User: The target is a bacterial nuclear transport factor 2 family protein.

Target sequence: MLRLQPFWEKRASARDQNTMATEAEKSSIAENFIAALRNRDWKLLHTLFTEDAVWSLPGSSLISGEAQGADAVVVRARLITSYNLTFTLKHILIGQYGVALSLNNTAERDGKILDEHLATVFSLRNGKIARIDTYLSDVDMANAFFV

Starting nanobody, numbered sequentially: QVQLQESGGGLVQAGGSLRLSCAASGNPGKLKLDGWYRQAPGKERELVASIIRDDFWIYADSVKGRFTISRDNAKNTVYLQMNSLKPEDTAVYYCAALGLKGHTLGSGKRVAKFYWGQGTQVTVSS

Predicted starting complex, target first:
Amino acid sequence: MLRLQPFWEKRASARDQNTMATEAEKSSIAENFIAALRNRDWKLLHTLFTEDAVWSLPGSSLISGEAQGADAVVVRARLITSYNLTFTLKHILIGQYGVALSLNNTAERDGKILDEHLATVFSLRNGKIARIDTYLSDVDMANAFFV
Amino acid sequence: QVQLQESGGGLVQAGGSLRLSCAASGNPGKLKLDGWYRQAPGKERELVASIIRDDFWIYADSVKGRFTISRDNAKNTVYLQMNSLKPEDTAVYYCAALGLKGHTLGSGKRVAKFYWGQGTQVTVSS
């Protein structure tokens, strides 16, 4: 027995299933994150996070530790960019439940050189970043630079 | 618990001046005052000025040349001198700070938490 649904009901049902983040949505979030840092667009950056977002970053520097809440996450980002870093995006890496950036950050400041390779791993919730876990190639270099 | 208290708001005529102060109190651990934000009715909160680093000041384009941020680290106080005020500057002004802790029980993690003041109303009449 063939049961026909009107195409408008079928279209609505398919749209309801799009609540899960797609690969394109994961890529867009990652691209907007790095674009916001490069352009110092703090309003855009804030829209990417859940209100309870957490950013974990290793080390003992001024930018290290667990930033709790979207406001703290955005302040950390603004603090990082105040060191005039060049953010070189190597890859956007798609995960089952999130997305990651493979980056190289470089800077020169007061005779100190930053040349850091890093992974920035986003955990998503409802299409927003709920958690950032940052992995650094040289934690001691970061500790010395971000003072 | 950290408390940030703003003062110096009020009603002023266009072209006038106000000086906002924000003092931190409570048991903050290491506290780093960020600066000032404002929120007009029906609008999103926006950064007005930041002094989170000693050698780096940020001002919103709309206030450059008119507003000056400063701080007194000994008093845990940040100031905003607002000159040549316009009706468009009417908003609730909030100070904000980043609290930094070395450890939490059982984790050994450094924690950074952002604190807001209660806000002070600034109203600029035409």
């Amino acid at each position: 027995m063939l049961r026909l649904q009107p195409f408008w009901e079928k279209r609505a049902s398919a749209r309801d299933q799009n609540t899960m983040a797609t690969e394109a949505e994961k890529s867009s979030i990652a691209e907007n994150f790095i674009a916001a840092l490069r352009n110092r667009d703090w309003k855009l950056l804030h829209t990417l996070f859940t209100e309870d977002a957490v950013w974990s970053l290793p080390g003992s520097s001024l930018i290290s530790g667990e930033a709790q809440g979207a406001d703290a996450v955005v302040v950390r980002a603004r603090l990082i960019t105040s060191y005039n870093l060049t953010f070189t995006l190597k890859h956007i890496l798609i995960g089952q439940y999130g997305v990651a950036l493979s980056l190289n950050n470089t800077a020169e400041r007061d005779g100190k050189i930053l040349d850091e390779h890093l992974a920035t791993v986003f955990s998503l919730r409802n299409g927003k970043i709920a958690r950032i876990d940052t992995y650094l190639s040289d934690v001691d270099m970061a500790n010395a630079f971000f003072v | 618990q950290v408390q940030l208290q703003e003062s110096g708001g009020g009603l002023v005529q266009a072209g006038g001046s106000l000086r906002l102060s924000c003092a931190a109190s409570g048991n903050p651990g290491k506290l780093k005052l960020d600066g000032w934000y404002r929120q007009a009715p029906g609008k999103e909160r926006e950064l007005v000025a930041s002094i989170i680093r000693d050698d780096f000041w940020i001002y919103a384009d709309s206030v450059k040349g008119r507003f000056t941020i400063s701080r007194d680290n000994a008093k845990n106080t940040v100031y905003l001198q607002m000159n040549s005020l316009k009706p468009e500057d009417t908003a609730v002004y909030y100070c904000a700070a980043l609290g930094l802790k070395g450890h939490t029980l059982g984790s050994g993690k450094r924690v950074a938490k952002f604190y807001w003041g209660q806000g002070t109303q600034v109203t600029v009449s035409s």

Expert: All structures and effects here come from comparing computed models, not from measurements.

User: Does I52→F in the binder's CDR2 help, hurt or do nothing?

Expert: It is predicted to hurt. I52 only grazes the target's V75 and L79, and with phenylalanine the model finds no reliable pose. The ring may be too bulky here.

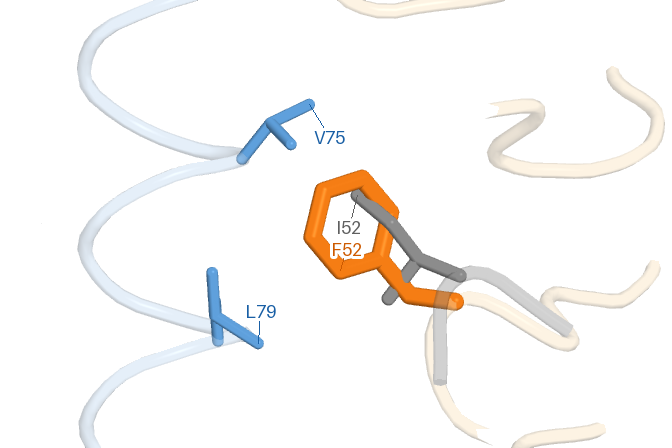
I52→F near the target's V75 and L79, with the old side chain gray, the new orange and target residues blue. Each close-up shows one of several predicted models, with close polar atoms joined by dashes; only those that persist from model to model count as bonds in the text.

User: Is K30→R in CDR1 beneficial, detrimental or neutral?

Expert: Beneficial in the prediction, so it enters the parent sequence. Neither residue holds a steady target contact, and the binder's D55 moves near the like-charged target D110, so the contacts don't explain the gain.

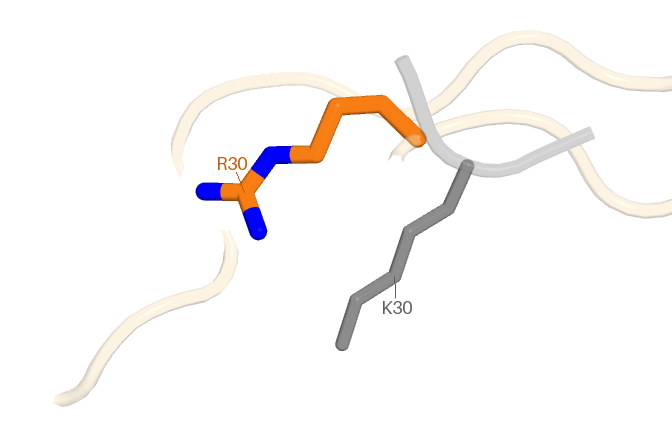
K30→R, with no target residue close enough to draw.

User: With L98→I and K113→I in CDR3, would the nanobody hold the target more tightly or less?

Expert: Less tightly, as modelled. Position 98 stays without a steady contact, and I113 merely brushes the target's Q68. The binder's V111 gains packing on target E66, but its A112 loses a backbone hydrogen bond to Q68, possibly loosening the pairing between the chains.

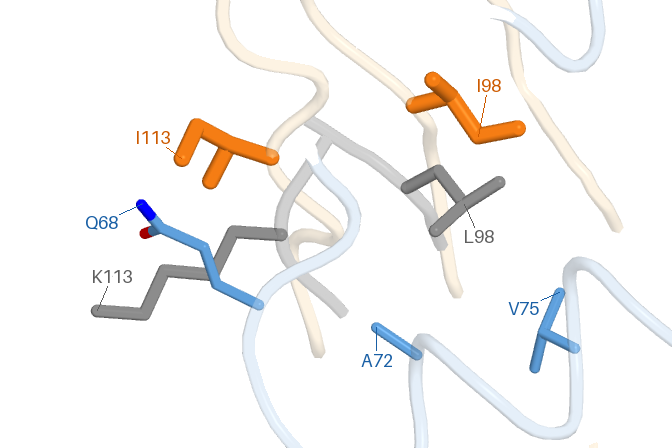
L98→I and K113→I near the target's Q68, A72 and V75.

User: Should R110→L with A112→S in CDR3 be avoided?

Expert: No, predicted binding improves, and both join the parent sequence. Arginine rests on the target's S60, whereas leucine lies against S64 and G65, perhaps fitting that loop better. S112 gives up packing on target A67, but backbone bonds to E66 and Q68 persist. Neither mutation can be credited alone.

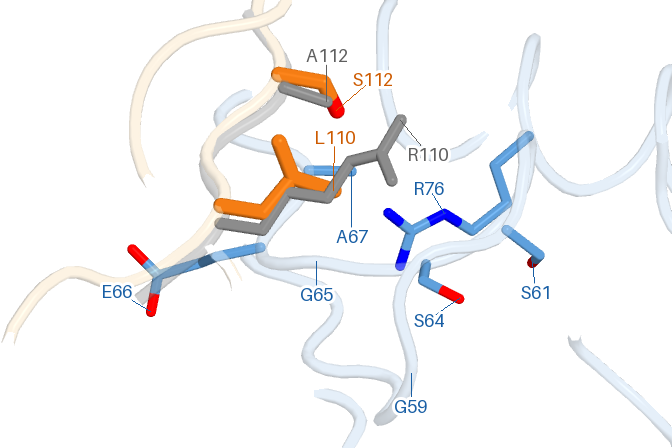
R110→L and A112→S beside the target's S64, G65, E66 and A67.

User: Do R53→Q in CDR2 plus L98→I and F114→Y in CDR3 weaken or strengthen the grip?

Expert: They greatly weaken the predicted grip. Glutamine keeps the target's S82 but loses arginine's packing on L79 and Y83. I98 gains target V75, while Y114 loses D71. The binder's S112 also loses its backbone bond to Q68, and the blame cannot be apportioned.

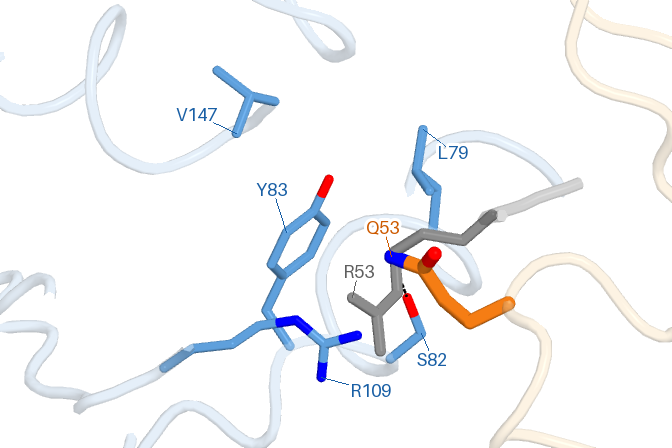
R53→Q near the target's L79, S82 and Y83.

User: Would a candidate with S50→G and I58→L in CDR2 lose grip?

Expert: Yes, its modelled grip loosens sharply. In the parent sequence, S50 hydrogen-bonds to the target's R78 and I58 packs against it. Glycine has no hydroxyl to offer and leucine barely reaches, so a poorly held R78 is a plausible cause.

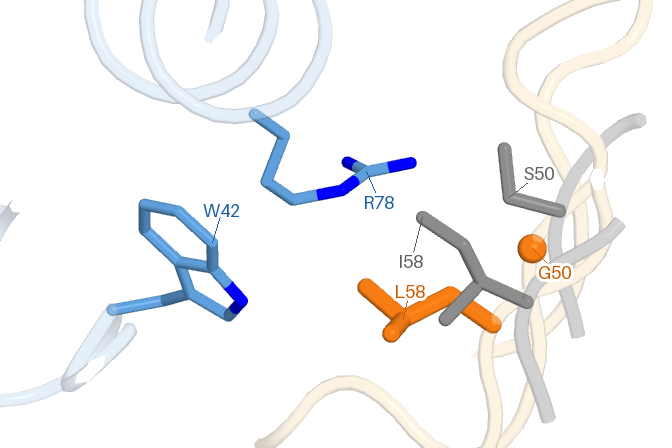
S50→G and I58→L near the target's W42 and R78.

User: How do T104→D and V111→A in CDR3 rate?

Expert: They are predicted to hurt badly. Aspartate loses threonine's contact with the target's S60, and the smaller alanine hardly reaches Q68. The binder's L110 also loses its backbone bond to target E66, suggesting that this stretch slips.

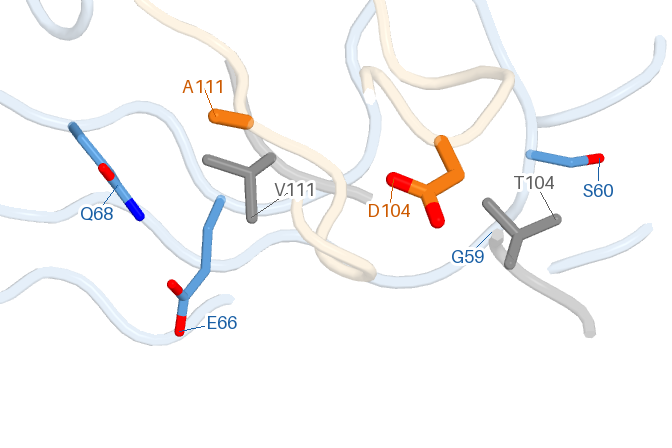
T104→D and V111→A near the target's S60, E66 and Q68.

User: Which label fits K32→P in CDR1 with S107→G in CDR3?

Expert: Beneficial, by prediction, and both enter the parent sequence. Proline keeps lysine's contact with the target's L62 and adds L79, while position 107 has no steady contact either way. The binder's R30 now meets L62, and its L33 meets V75 and L79. This hydrophobic packing may outweigh losses that include the salt bridge from binder D34 to target R78.

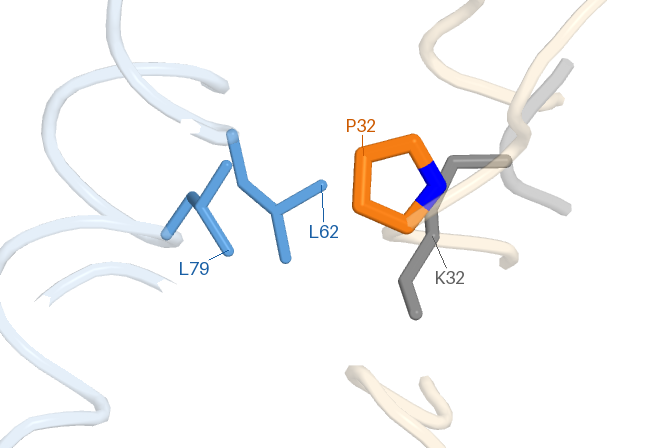
K32→P near the target's L62 and L79, with the old binder laid onto the new pose.

User: Would L110→I in CDR3 give a worse binder or a better one?

Expert: A much worse one, in the model. Isoleucine keeps the backbone bond to the target's E66 but loses leucine's packing on S60, S64 and G65. The binder's P32 and L100 also leave target L62. Shape seems to matter here, since these side chains are equal in size and differ in where they branch.

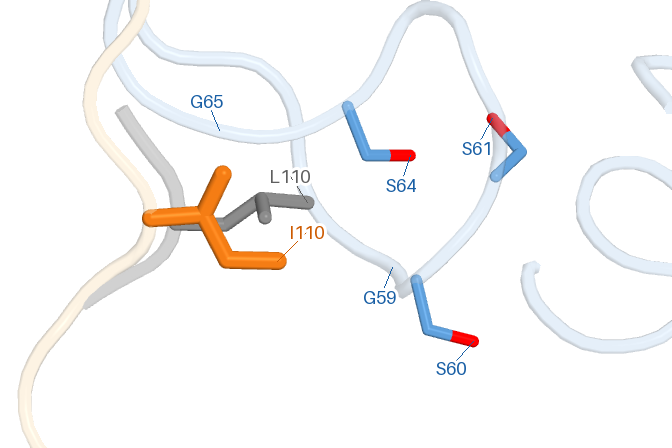
L110→I beside the target's S60, S64 and G65.

User: Should I steer clear of D54→G and I58→E in CDR2 with K109→R in CDR3?

Expert: No, they boost computed binding, and the parent sequence takes all three. Binder positions 54 and 109 have no steady contact before or after. E58 replaces packing on the target's R78 with a salt bridge. That charge pairing is a likely contributor, though it is not tested alone.

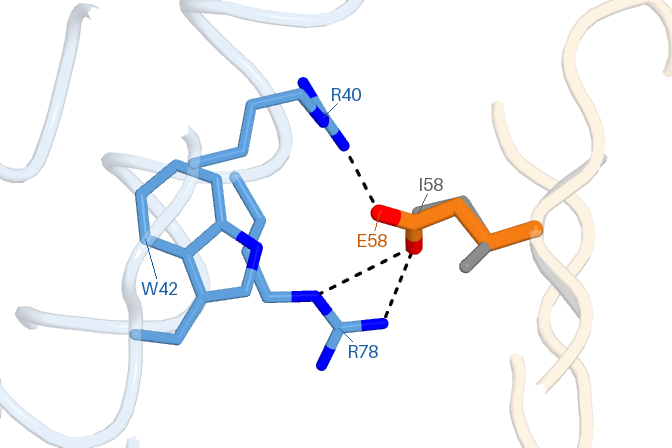
I58→E near the target's R40, W42 and R78.

User: Does F56→I in CDR2 strengthen or weaken the grip?

Expert: Neither: the predicted grip is essentially unchanged, and the parent sequence keeps F56. Isoleucine only skims the target's S82, where the ring packs. The binder's D55 loses its salt bridge to target R109, but its R53 regains contacts with L79 and the S82 backbone, perhaps compensating.

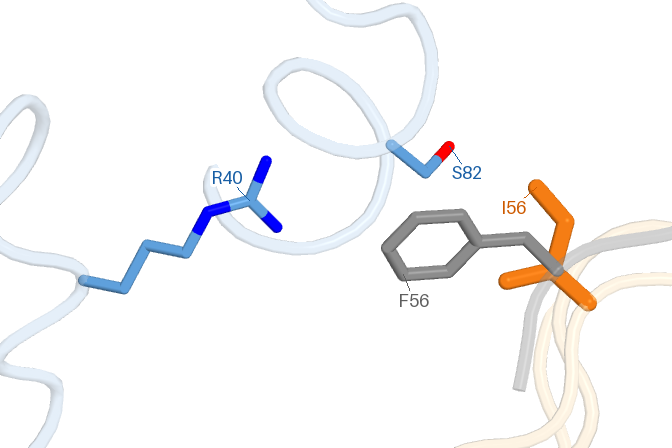
F56→I near the target's R40 and S82.

User: If I52→F in CDR2 came with G108→P in CDR3, would the grip loosen?

Expert: Yes, greatly, the model predicts. F52 adds the target's R78 and L79 to isoleucine's contact with S82, but the binder's L33 loses those same residues, as though crowded out. Position 108 makes no steady contact either way, although proline could restrict the loop.

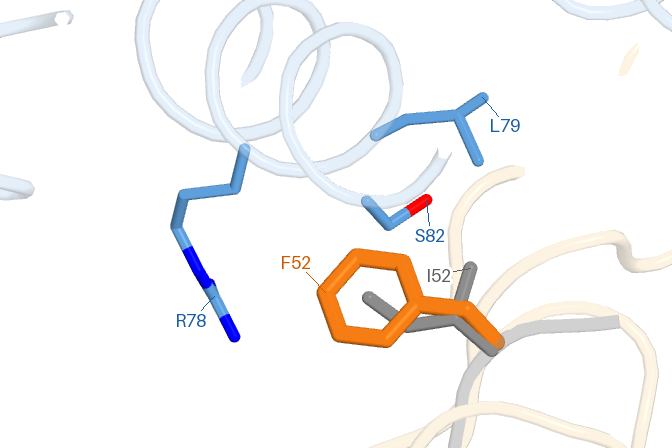
I52→F near the target's R78, L79 and S82.

User: Do I52→P in CDR2 plus L100→H and L110→S in CDR3 help or hurt?

Expert: They hurt predicted binding severely. P52 shifts from the target's S82 to L79, H100 loses L62, and S110 loses S60 and S64 while keeping its backbone bond to E66. Replacing both leucines with polar residues probably strips useful packing from this target loop.

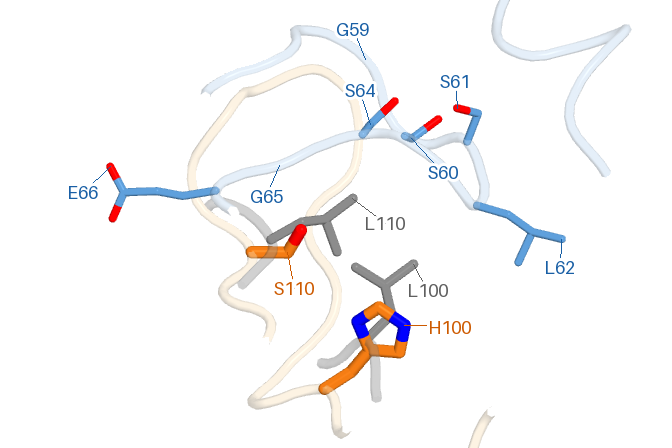
L100→H and L110→S near the target's S60, L62, S64 and E66.

User: How would you label P32→D in CDR1 with L110→S in CDR3?

Expert: Strongly detrimental, as computed. Aspartate loses proline's contacts with the target's L62 and L79, hydrophobic partners ill suited to a charge. S110 again keeps only its backbone bond, and the binder's R30 and L100 also leave L62.

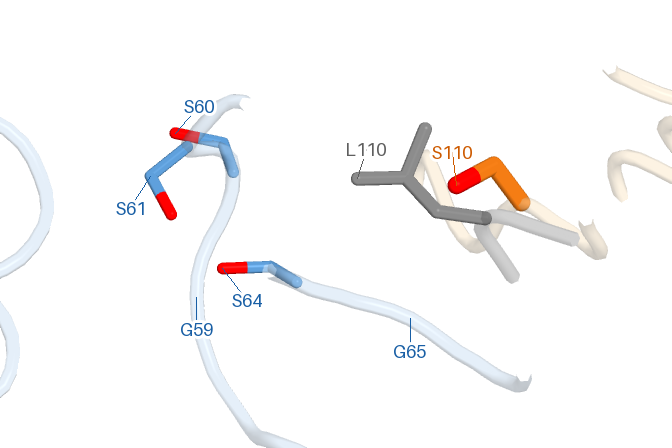
L110→S beside the target's S60, S64 and G65.

User: Would a candidate with E58→I in CDR2 and S112→F in CDR3 fare worse than the parent sequence, or better?

Expert: Far worse in the prediction. I58 trades the salt bridge with the target's R78 for simple packing. F112 keeps its backbone bonds but loses target A67, and the binder's L100 and L110 lose their packing on the target loop, possibly displaced by the ring.

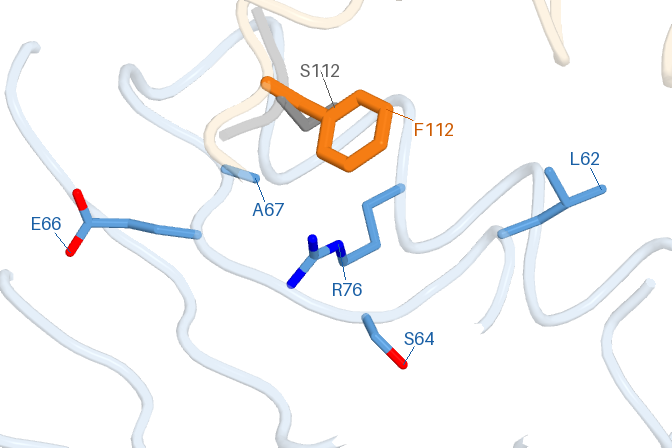
S112→F near the target's L62, S64, E66 and A67.

User: Are R53→P in CDR2 and F114→L in CDR3 worth avoiding together?

Expert: Yes, predicted binding drops steeply. Proline touches only the target's L79, giving up arginine's packing on L62 and Y83 and its hydrogen bond to S82. The salt bridge from binder D55 to target R109 also goes. L114 retains phenylalanine's partners, target D71, A72 and V75, so suspicion falls more on proline, without proof.

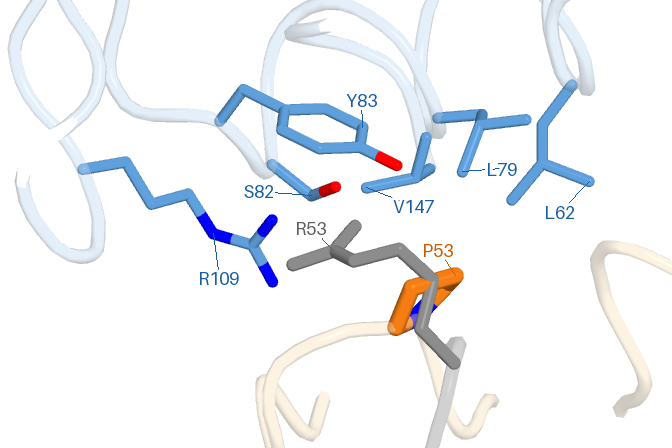
R53→P near the target's L62, L79, S82 and Y83.

User: Which candidate is best overall, and what does this target want?

Expert: The best carries K30→R, K32→P, D54→G, I58→E, S107→G, K109→R, R110→L and A112→S. It is predicted to bind far better than the start, with a confidently modelled interface.

Final sequence: QVQLQESGGGLVQAGGSLRLSCAASGNPGRLPLDGWYRQAPGKERELVASIIRGDFWEYADSVKGRFTISRDNAKNTVYLQMNSLKPEDTAVYYCAALGLKGHTLGGGRLVSKFYWGQGTQVTVSS

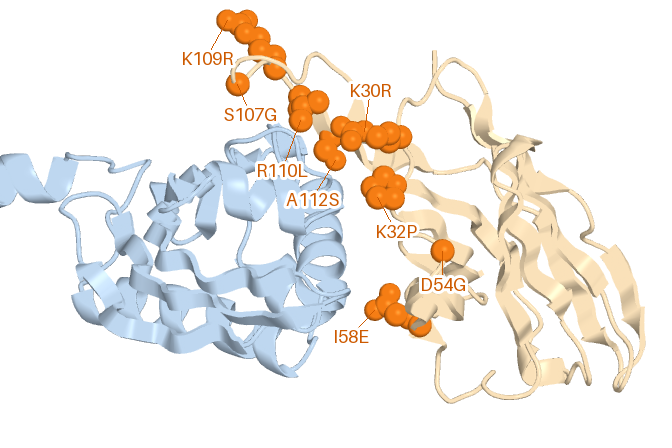
The final complex, with the target pale blue, the binder pale orange and changed side chains as orange spheres.

The predictions favor a CDR3 that pairs its backbone with the target's E66 and Q68, with leucine at binder position 110 against the adjoining loop and a small residue at 112. They favor nonpolar side chains at binder positions 32, 33, 100 and 114 to cover the target's L62, V75 and L79.

Around target R78, they favor hydrogen-bonding partners at binder positions 37 and 50 and an acid at 58. The binder's long R53 reaches target S82 and Y83, while the ring at binder position 56 appears dispensable.

They disfavor phenylalanine at binder position 52 and isoleucine at 110. With less certainty, because these mutations come in combinations, they also disfavor polar replacements at 32, 100 and 110, bulk at 112, and shorter side chains at 50, 53 and 111.